# Tuning a minibinder against an Evansella HD domain protein

The target is an HD domain-containing protein from Evansella, possibly a single domain of it. Its site is a largely hydrophobic helical surface bordered by a loop.

Target sequence: MNFEKLHHAVIFATHAHRHQNRKTENVPYITHPYTAALFAIPYVEKEAFTEDEKTDIITAIILHDVWEDTDTLLSTIEERFGKLVSQLVKGASESDKTLPWLERKQETIHKLNGATLAQKYVICADKIHNLTSIIQSDEFSTGEIWKYFKSEKDLQRWYYESIYVALIDGTSENHLFFERLKKLIDKAFTS

Starting 65-residue minibinder: MSNLSDAEVRRLLRRIGQYDLDIARENDFTPGAKQLAIWAFEAIVGQYGNPAYFSIFREFERRIR

Folding the sequences together gives this model.
């Protein structure tokens, strides 16, 4: 992998997210894309990607919320990090955050149908970290995370299960990275 | 972040660093992957804007190498 490009991505994402915190943990937002990238690295390194693709997948995971959540233009991402990175970031972004929750999640699931393996890795990394954060929360350990909103649990389970189905659809191989997501889904929603 | 005491920030940063270290150890990170984790944690520590927290970053860097 090209670690100079990855370092530039860290610097860029850190600046772009500098005023943003995670809502549930009172930490800098950049913690999320970095942890997602760290989860993905060992799986991306072992996958049959080119070295440039490995770099661009990890770069796109680092940058995956920059366009959606900041004033950064997608054209700036393309200019600085190339076309594959900008395409992967675009594919990981919701087109209209004002739409109802169900429509936004159905769009994400639909985008995975026929998506490249690289795109599937970017989305999978994001979902693995989201579920890991849920499982590690105090509210989960006390059973309070779903206490009053069983319909929310059922909708979240539907979403993550649909993501997993879309990740494995059209593949002839088992991908351990997608199976890690499946294990987390089972852990988050079967208690 | 402005609501956290110095002690709370230090505890949070050490927790984040330990979590990233555990990821690196559990997955037998390559030297390159360790370097990315180092840059990422340095960036997180730097977000708090207090040079005194840099000792926490140096502790992480020593332990991950």
């Amino acid at each position: 992998m090209n670690f100079e490009k990855l370092h530039h991505a860290v610097i860029f994402a850190t600046h772009a997210h500098r005023h943003q915190n995670r809502k549930t943990e009172n930490v800098p937002y950049i913690t999320h894309p970095y942890t997602a990238a760290l989860f993905a690295i060992p799986y991306v390194e072992k996958e049959a990607f080119t070295e440039d693709e490995k770099t661009d997948i990890i770069t796109a995971i680092i940058l995956h919320d920059v366009w959606e959540d900041t004033d950064t233009l997608l054209s700036t991402i393309e200019e600085r990090f190339g076309k594959l990175v900008s395409q992967l970031v675009k594919g990981a972004s919701e087109s209209d955050k004002t739409l109802p929750w169900l429509e936004r999640k159905q769009e994400t699931i639909h985008k995975l149908n026929g998506a490249t393996l690289a795109q599937k890795y970017v989305i999978c990394a994001d979902k693995i970290h989201n579920l890991t954060s849920i499982i590690q929360s105090d509210e989960f350990s006390t059973g309070e995370i779903w206490k009053y909103f069983k319909s929310e649990k059922d909708l979240q389970r539907w979403y993550y299960e649909s993501i997993y189905v879309a990740l494995i659809d059209g593949t002839s191989e088992n991908h351990l990275f997608f199976e890690r997501l499946k294990k987390l889904i089972d852990k988050a929603f079967t208690s | 972040m402005s609501n956290l005491s110095d002690a709370e920030v230090r505890r949070l940063l050490r927790r984040i660093g330990q979590y990233d270290l555990d990821i690196a150890r559990e997955n037998d990170f390559t030297p390159g992957a360790k370097q990315l984790a180092i840059w990422a944690f340095e960036a997180i520590v730097g977000q708090y804007g207090n040079p005194a927290y840099f000792s926490i970053f140096r502790e992480f860097e020593r332990r991950i190498r």

Every structure and outcome here is computed, with no measured affinity behind it. Each mutant carries substitutions in the binder and is compared with the baseline, the best design so far.

## 1. Q47S

Gln47, in binder helix 2, rests against target Pro28 and Ile30. Is Q47S worth synthesizing for tighter binding?

Prediction: No, it probably binds worse. Serine only grazes Pro28 and seems too short to cover this patch.

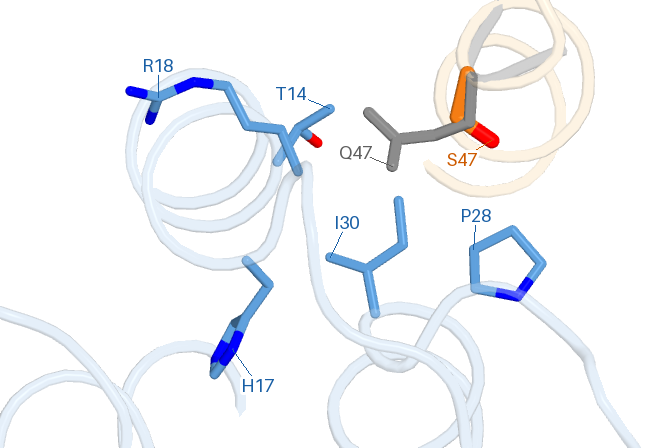
Q47S near target Pro28 and Ile30, with the old side chain gray, the new one orange and target residues blue. Each close-up shows one of several predicted models, with close polar atoms joined by dashes; the description keeps to bonds found in a majority of the models.

## 2. T30Y

Thr30, in the binder's connecting loop, hydrogen-bonds to target Glu45. Is T30Y affinity-enhancing, affinity-reducing or neutral?

Prediction: Strongly affinity-reducing. Tyrosine keeps the bond and adds target Phe3, but binder Tyr19 and Leu36 lose contacts. The bulky ring may shift how the helices sit.

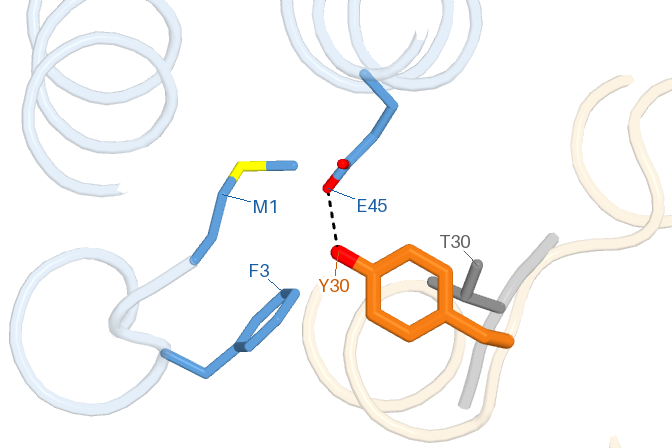
T30Y beside target Phe3 and Glu45.

## 3. L36S

Leu36, in binder helix 2, touches target Ile41. Would L36S outcompete the baseline?

Prediction: No, it would plausibly lose by a wide margin. No reliable binding arrangement emerges. A small polar side chain probably cannot replace leucine on this greasy surface.

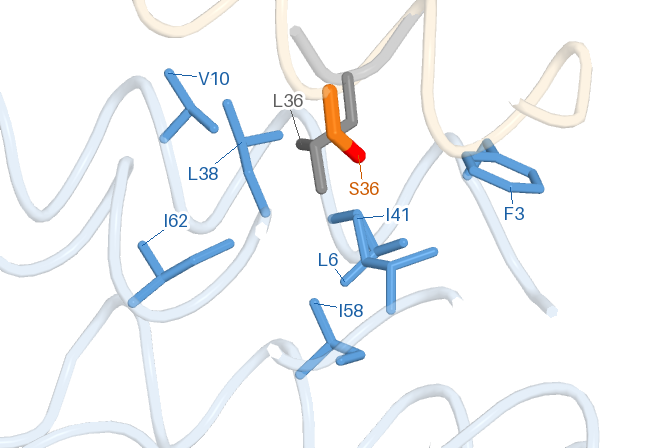
L36S laid onto the baseline's pose, near target Phe3, Leu6 and Ile41.

## 4. D20L+W39T+Y48T

Binder Asp20 meets target Leu38, Trp39 meets target Phe3 and His7, and Tyr48 meets target Pro28. How does binding shift, if at all?

Prediction: It shifts sharply downward, and the binder's placement becomes uncertain. Removing the aromatic rings may be costly, though no substitution is tested alone.

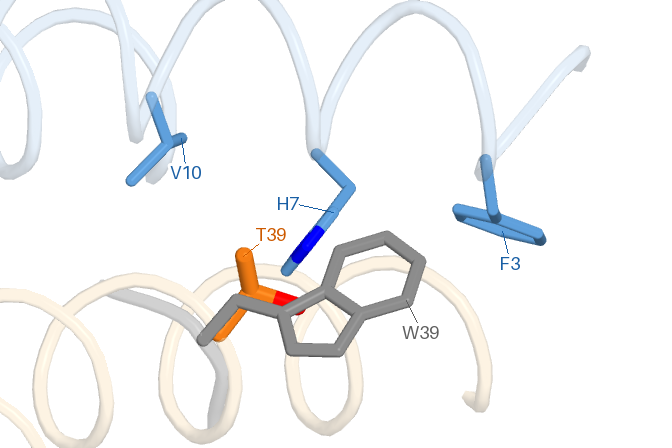
W39T near target Phe3, His7 and Val10.

## 5. N27T+A40P+A43G

Binder Asn27, Ala40 and Ala43 touch target Pro42, Tyr34 and Thr14, respectively. Would this mutant be preferred over the baseline?

Prediction: No, the baseline binds far better. The mutant has no dependable pose. Proline and glycine both tend to destabilize helices, so helix 2 may suffer.

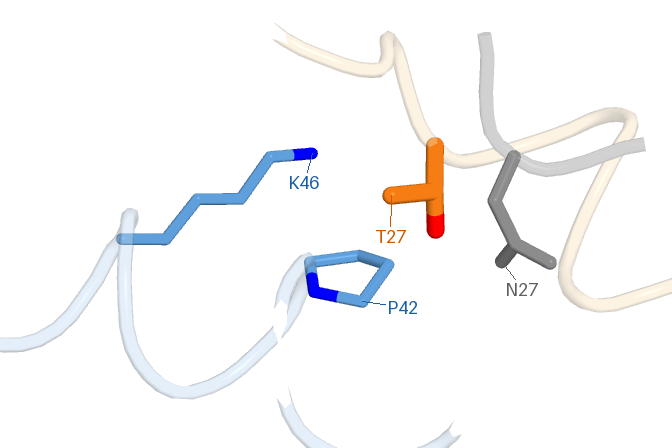
N27T near target Pro42 and Lys46.

## 6. A33F+A40I+A43Q

These alanines of binder helix 2 touch target Ile41, Tyr34 and Thr14, respectively. Would the substitutions be a gain or a loss?

Prediction: A large loss. The binder sits differently, with Phe33 against target Leu38, Ile41 and Pro42, Ile40 against target Val10, Tyr34 and Leu38, and Gln43 against target Val10 and Ile11. The combined bulk may not fit the original arrangement.

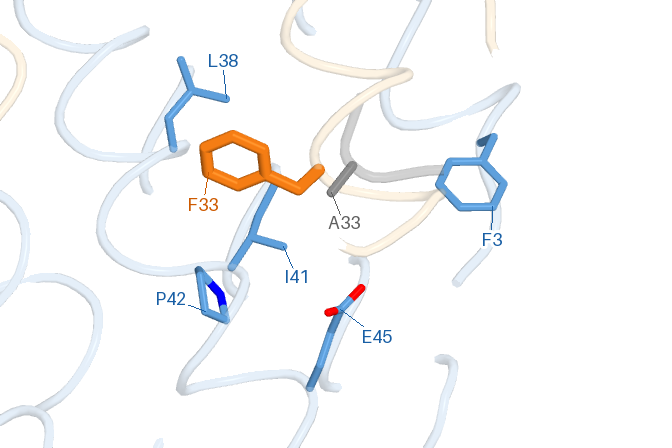
A33F near target Leu38, Ile41 and Pro42.

## 7. L12N+W39F+A40G

Binder Leu12 touches target Val27, Trp39 meets target Phe3 and His7, and Ala40 meets target Tyr34. Is this mutant worth making?

Prediction: No, it probably binds worse. Phe39 keeps its partners and adds target Val10, but Asn12 only brushes target Asn26, and Gly40 hardly reaches target Val10 and Tyr34. Thinner hydrophobic packing may be responsible.

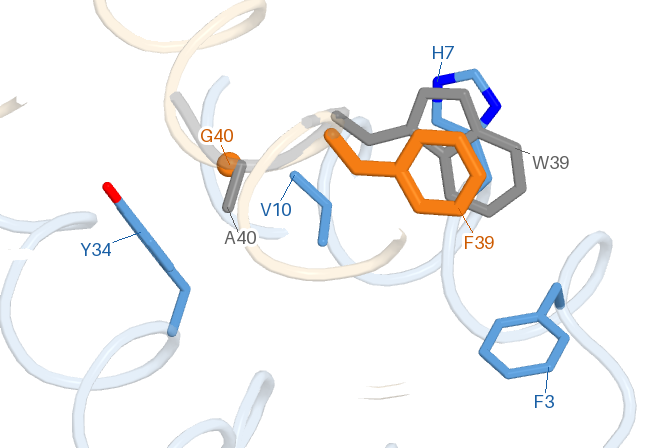
W39F and A40G near target Phe3, His7, Val10 and Tyr34.

## 8. F29R+L36R+A37L

Binder Phe29 lies against target Leu38 and Pro42, Leu36 against target Ile41, and Ala37 against target Leu38. Is this mutant affinity-enhancing, affinity-reducing or neutral?

Prediction: Strongly affinity-reducing, with no convincing pose. Charged arginines probably suit this nonpolar patch poorly, and leucine may crowd position 37.

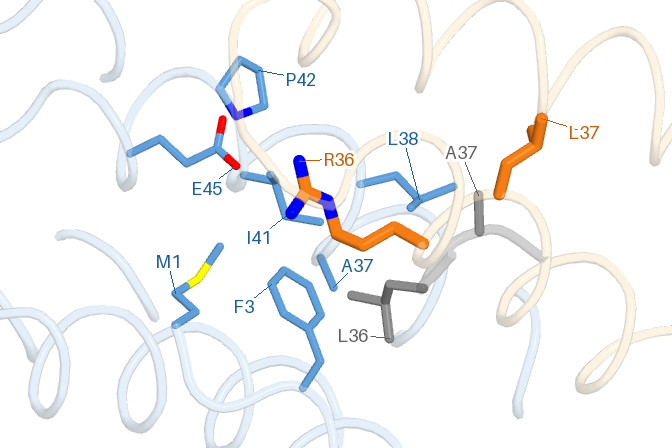
L36R and A37L laid onto the baseline's pose, near target Phe3, Leu38 and Ile41.

## 9. Y19E

Tyr19, in binder helix 1, touches target Thr35 and Phe39 and hydrogen-bonds to target Gln136. Would Y19E outcompete the baseline?

Prediction: Yes, plausibly, and it becomes the baseline. Glutamate only skims Gln136, but binder Met1 gains target Asn21, and binder Ile16 gains target Val27 and Thr31. Losing the ring may let helix 1 settle better.

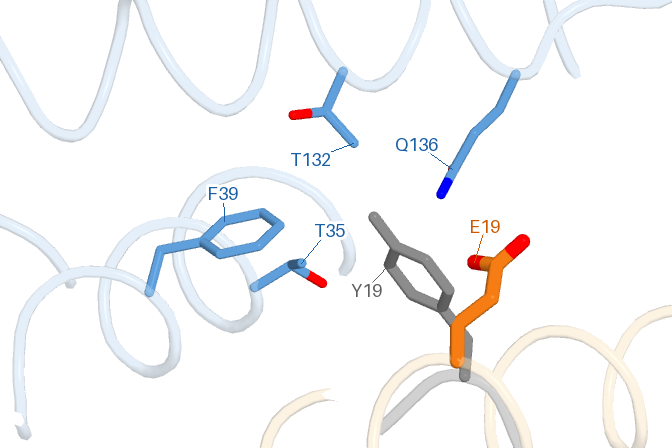
Y19E near target Thr35, Phe39 and Gln136.

## 10. L4Y+W39Y+Y48L

Binder Leu4 touches target Asn26, and Trp39 meets target Phe3 and His7. Binder Tyr48 rests on target Pro28 and hydrogen-bonds to the Asn26 backbone. Which way does binding move, if at all?

Prediction: Steeply downward. Tyr4 retains Asn26, but Tyr39 keeps only His7 and Leu48 finds no lasting partner. Weakened aromatic contacts are a plausible cause.

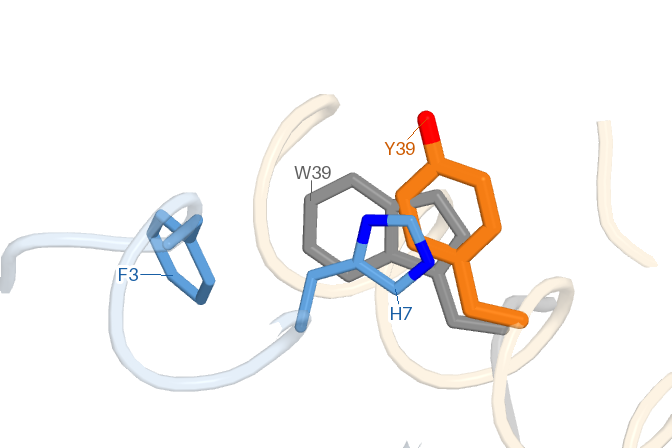
W39Y beside target Phe3 and His7.

## 11. L12H

Leu12, in binder helix 1, touches Val27 in the target's loop. Would L12H be preferred over the baseline?

Prediction: No; they bind about equally, so the baseline stays. Histidine also rests against Val27, suggesting that this position tolerates some polarity.

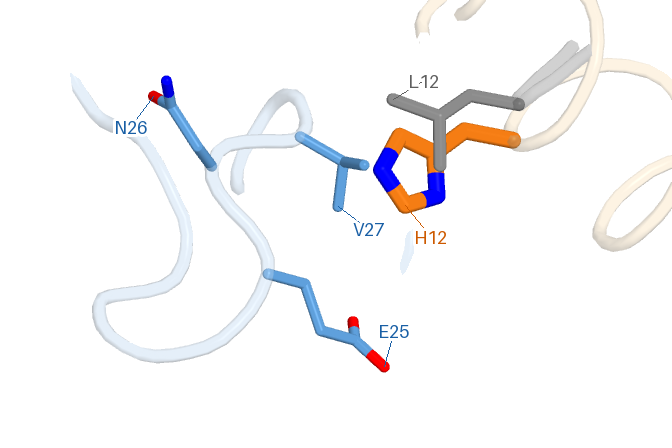
L12H near target Glu25, Asn26 and Val27.

## 12. A40N

Ala40, in binder helix 2, faces target Tyr34. Would A40N be a gain or a loss?

Prediction: A large loss. Asparagine keeps the contact and hydrogen-bonds to the Tyr34 backbone, while binder Ile16 loses target Val27. The new bond probably cannot repay burying an amide in hydrophobic surroundings.

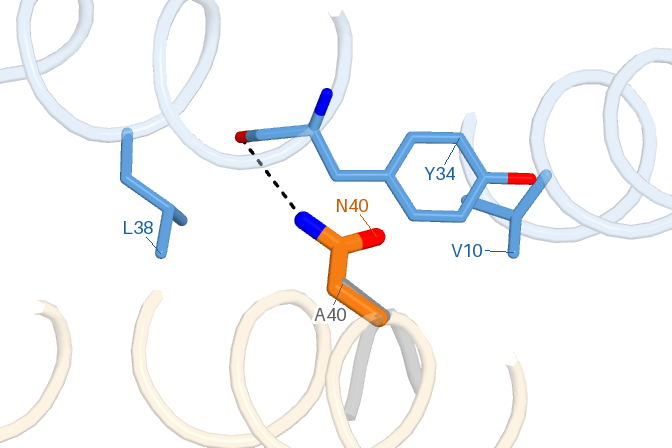
A40N among target Val10, Tyr34 and Leu38.

## 13. D20Y

Asp20, in binder helix 1, touches target Leu38. Is D20Y worth synthesizing?

Prediction: Yes, it likely binds better, and it joins Y19E in the baseline. Tyrosine lies against target Thr35 and Leu38, hydrogen-bonding to the side chain and backbone of Thr35. Binder Glu19 gains a hydrogen bond to target Gln136, though Ile16 loses contacts. A hydroxyl-tipped ring probably suits this mixed surface better than a charge.

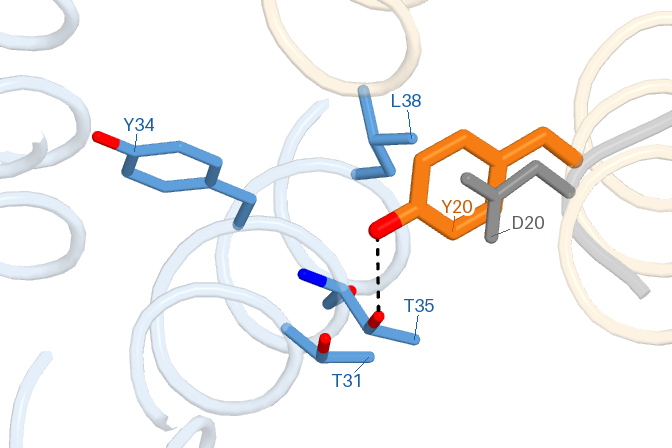
D20Y near target Thr35 and Leu38.

## 14. M1L+L12Q+A40M

Binder Met1 touches target Asn21 and Pro28, Leu12 touches target Val27, and Ala40 touches target Tyr34. Is this mutant affinity-enhancing, affinity-reducing or neutral?

Prediction: Affinity-enhancing, and all three substitutions carry forward. Leu1 adds target Val27. Gln12 keeps Val27 and hydrogen-bonds to the backbone of target Glu25 and Asn26. Met40 reaches target Val10, Tyr34, Leu38 and Ile62. Flexible methionine may fit where branched isoleucine, in mutant 6, did not, but neither was tested alone.

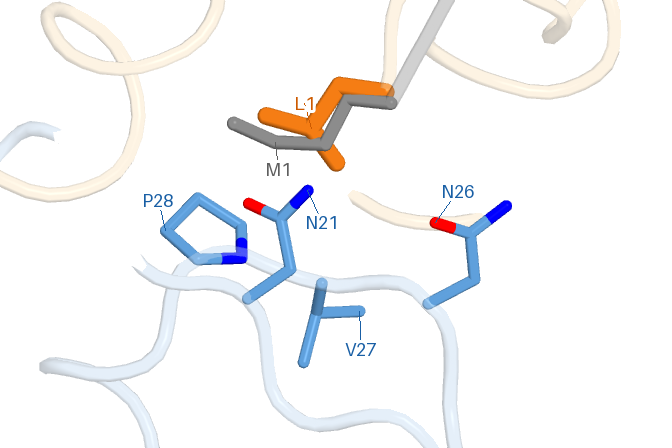
M1L near target Asn21, Val27 and Pro28.

## 15. L1I+L4A+I44Q

Binder Leu1 touches target Asn21, Val27 and Pro28, Leu4 touches target Asn26, and Ile44 meets target Ile30, Thr31 and Tyr34. Would this mutant outcompete the baseline?

Prediction: No, it would plausibly lose. Gln44 keeps its partners and hydrogen-bonds to Thr31, but Ile1 loses Val27, Ala4 scarcely reaches Asn26, and binder Gln12 loses its backbone bonds. A looser hold on the target's loop, or the added polarity at 44, may explain it.

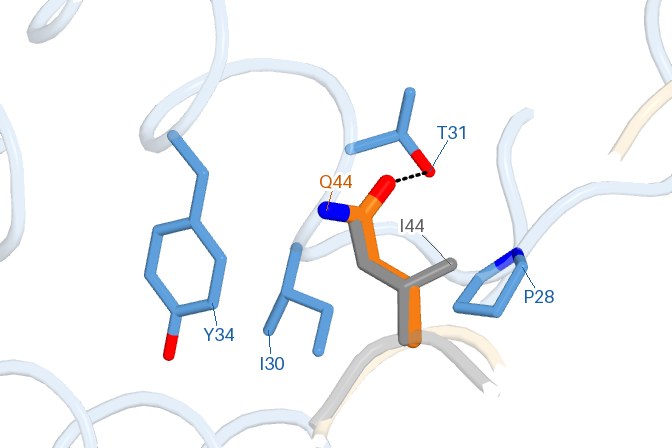
I44Q near target Ile30, Thr31 and Tyr34.

## 16. A33L

Ala33, in binder helix 2, lightly touches target Phe3 and Ile41. Does A33L shift binding?

Prediction: Not appreciably, so the baseline stays. Leucine meets both residues more fully, but binder Leu36 loses Phe3, perhaps cancelling the benefit.

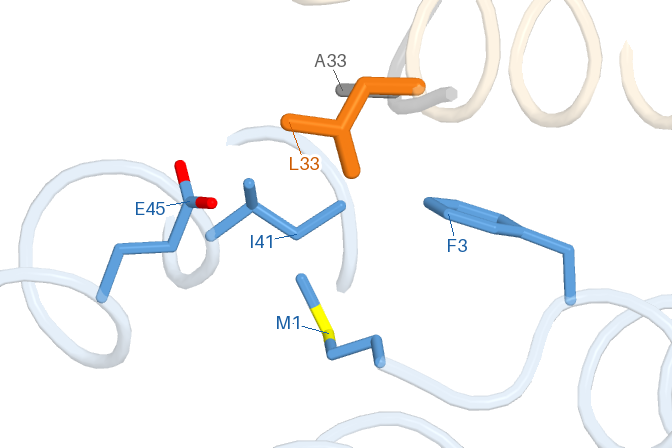
A33L near target Phe3 and Ile41.

## The best design

Mutant 14 is best overall, carrying M1L+L12Q+Y19E+D20Y+A40M. It is predicted to bind far better than the starting design, with a confidently modelled interface.

Final sequence: LSNLSDAEVRRQLRRIGQEYLDIARENDFTPGAKQLAIWMFEAIVGQYGNPAYFSIFREFERRIR

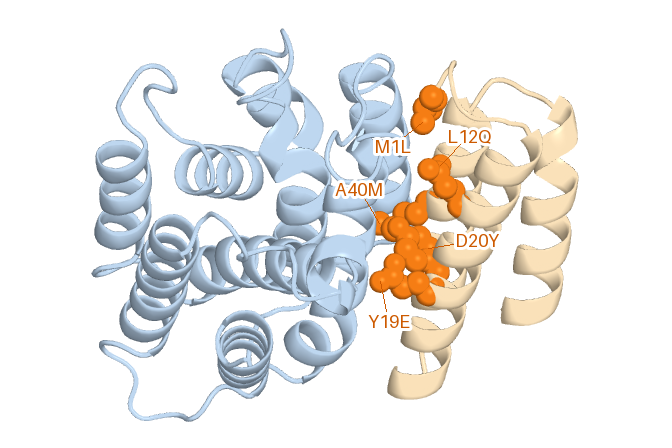
The final complex, with the target pale blue, the binder pale orange and side chains changed from the start as orange spheres.

## What this target wants

The predictions favor a hydrophobic face on binder helix 2. Leu36 covers target Phe3 and Leu6, Trp39 meets target Phe3 and His7, and Met40 reaches toward target Val10 and Ile62. Ile44 lies against target Tyr34, and Tyr48 against target Pro28. The evidence for positions 39, 44 and 48, and for methionine at 40, comes only from combined substitutions.

Elsewhere on the binder, they favor glutamate over tyrosine at 19, tyrosine at 20 beside target Thr35 and Leu38, and glutamine over serine at 47. Leu1, Leu4 and Gln12 hold the target's loop through packing and backbone hydrogen bonds. Position 12 tolerated histidine, and 33 accepts leucine.

They disfavor serine at binder position 36, asparagine at 40 and tyrosine at 30. Combinations that put proline or glycine in helix 2, enlarge several of its alanines at once, or place arginine against the hydrophobic patch also fare poorly. An extra contact or hydrogen bond does not by itself mean better predicted binding.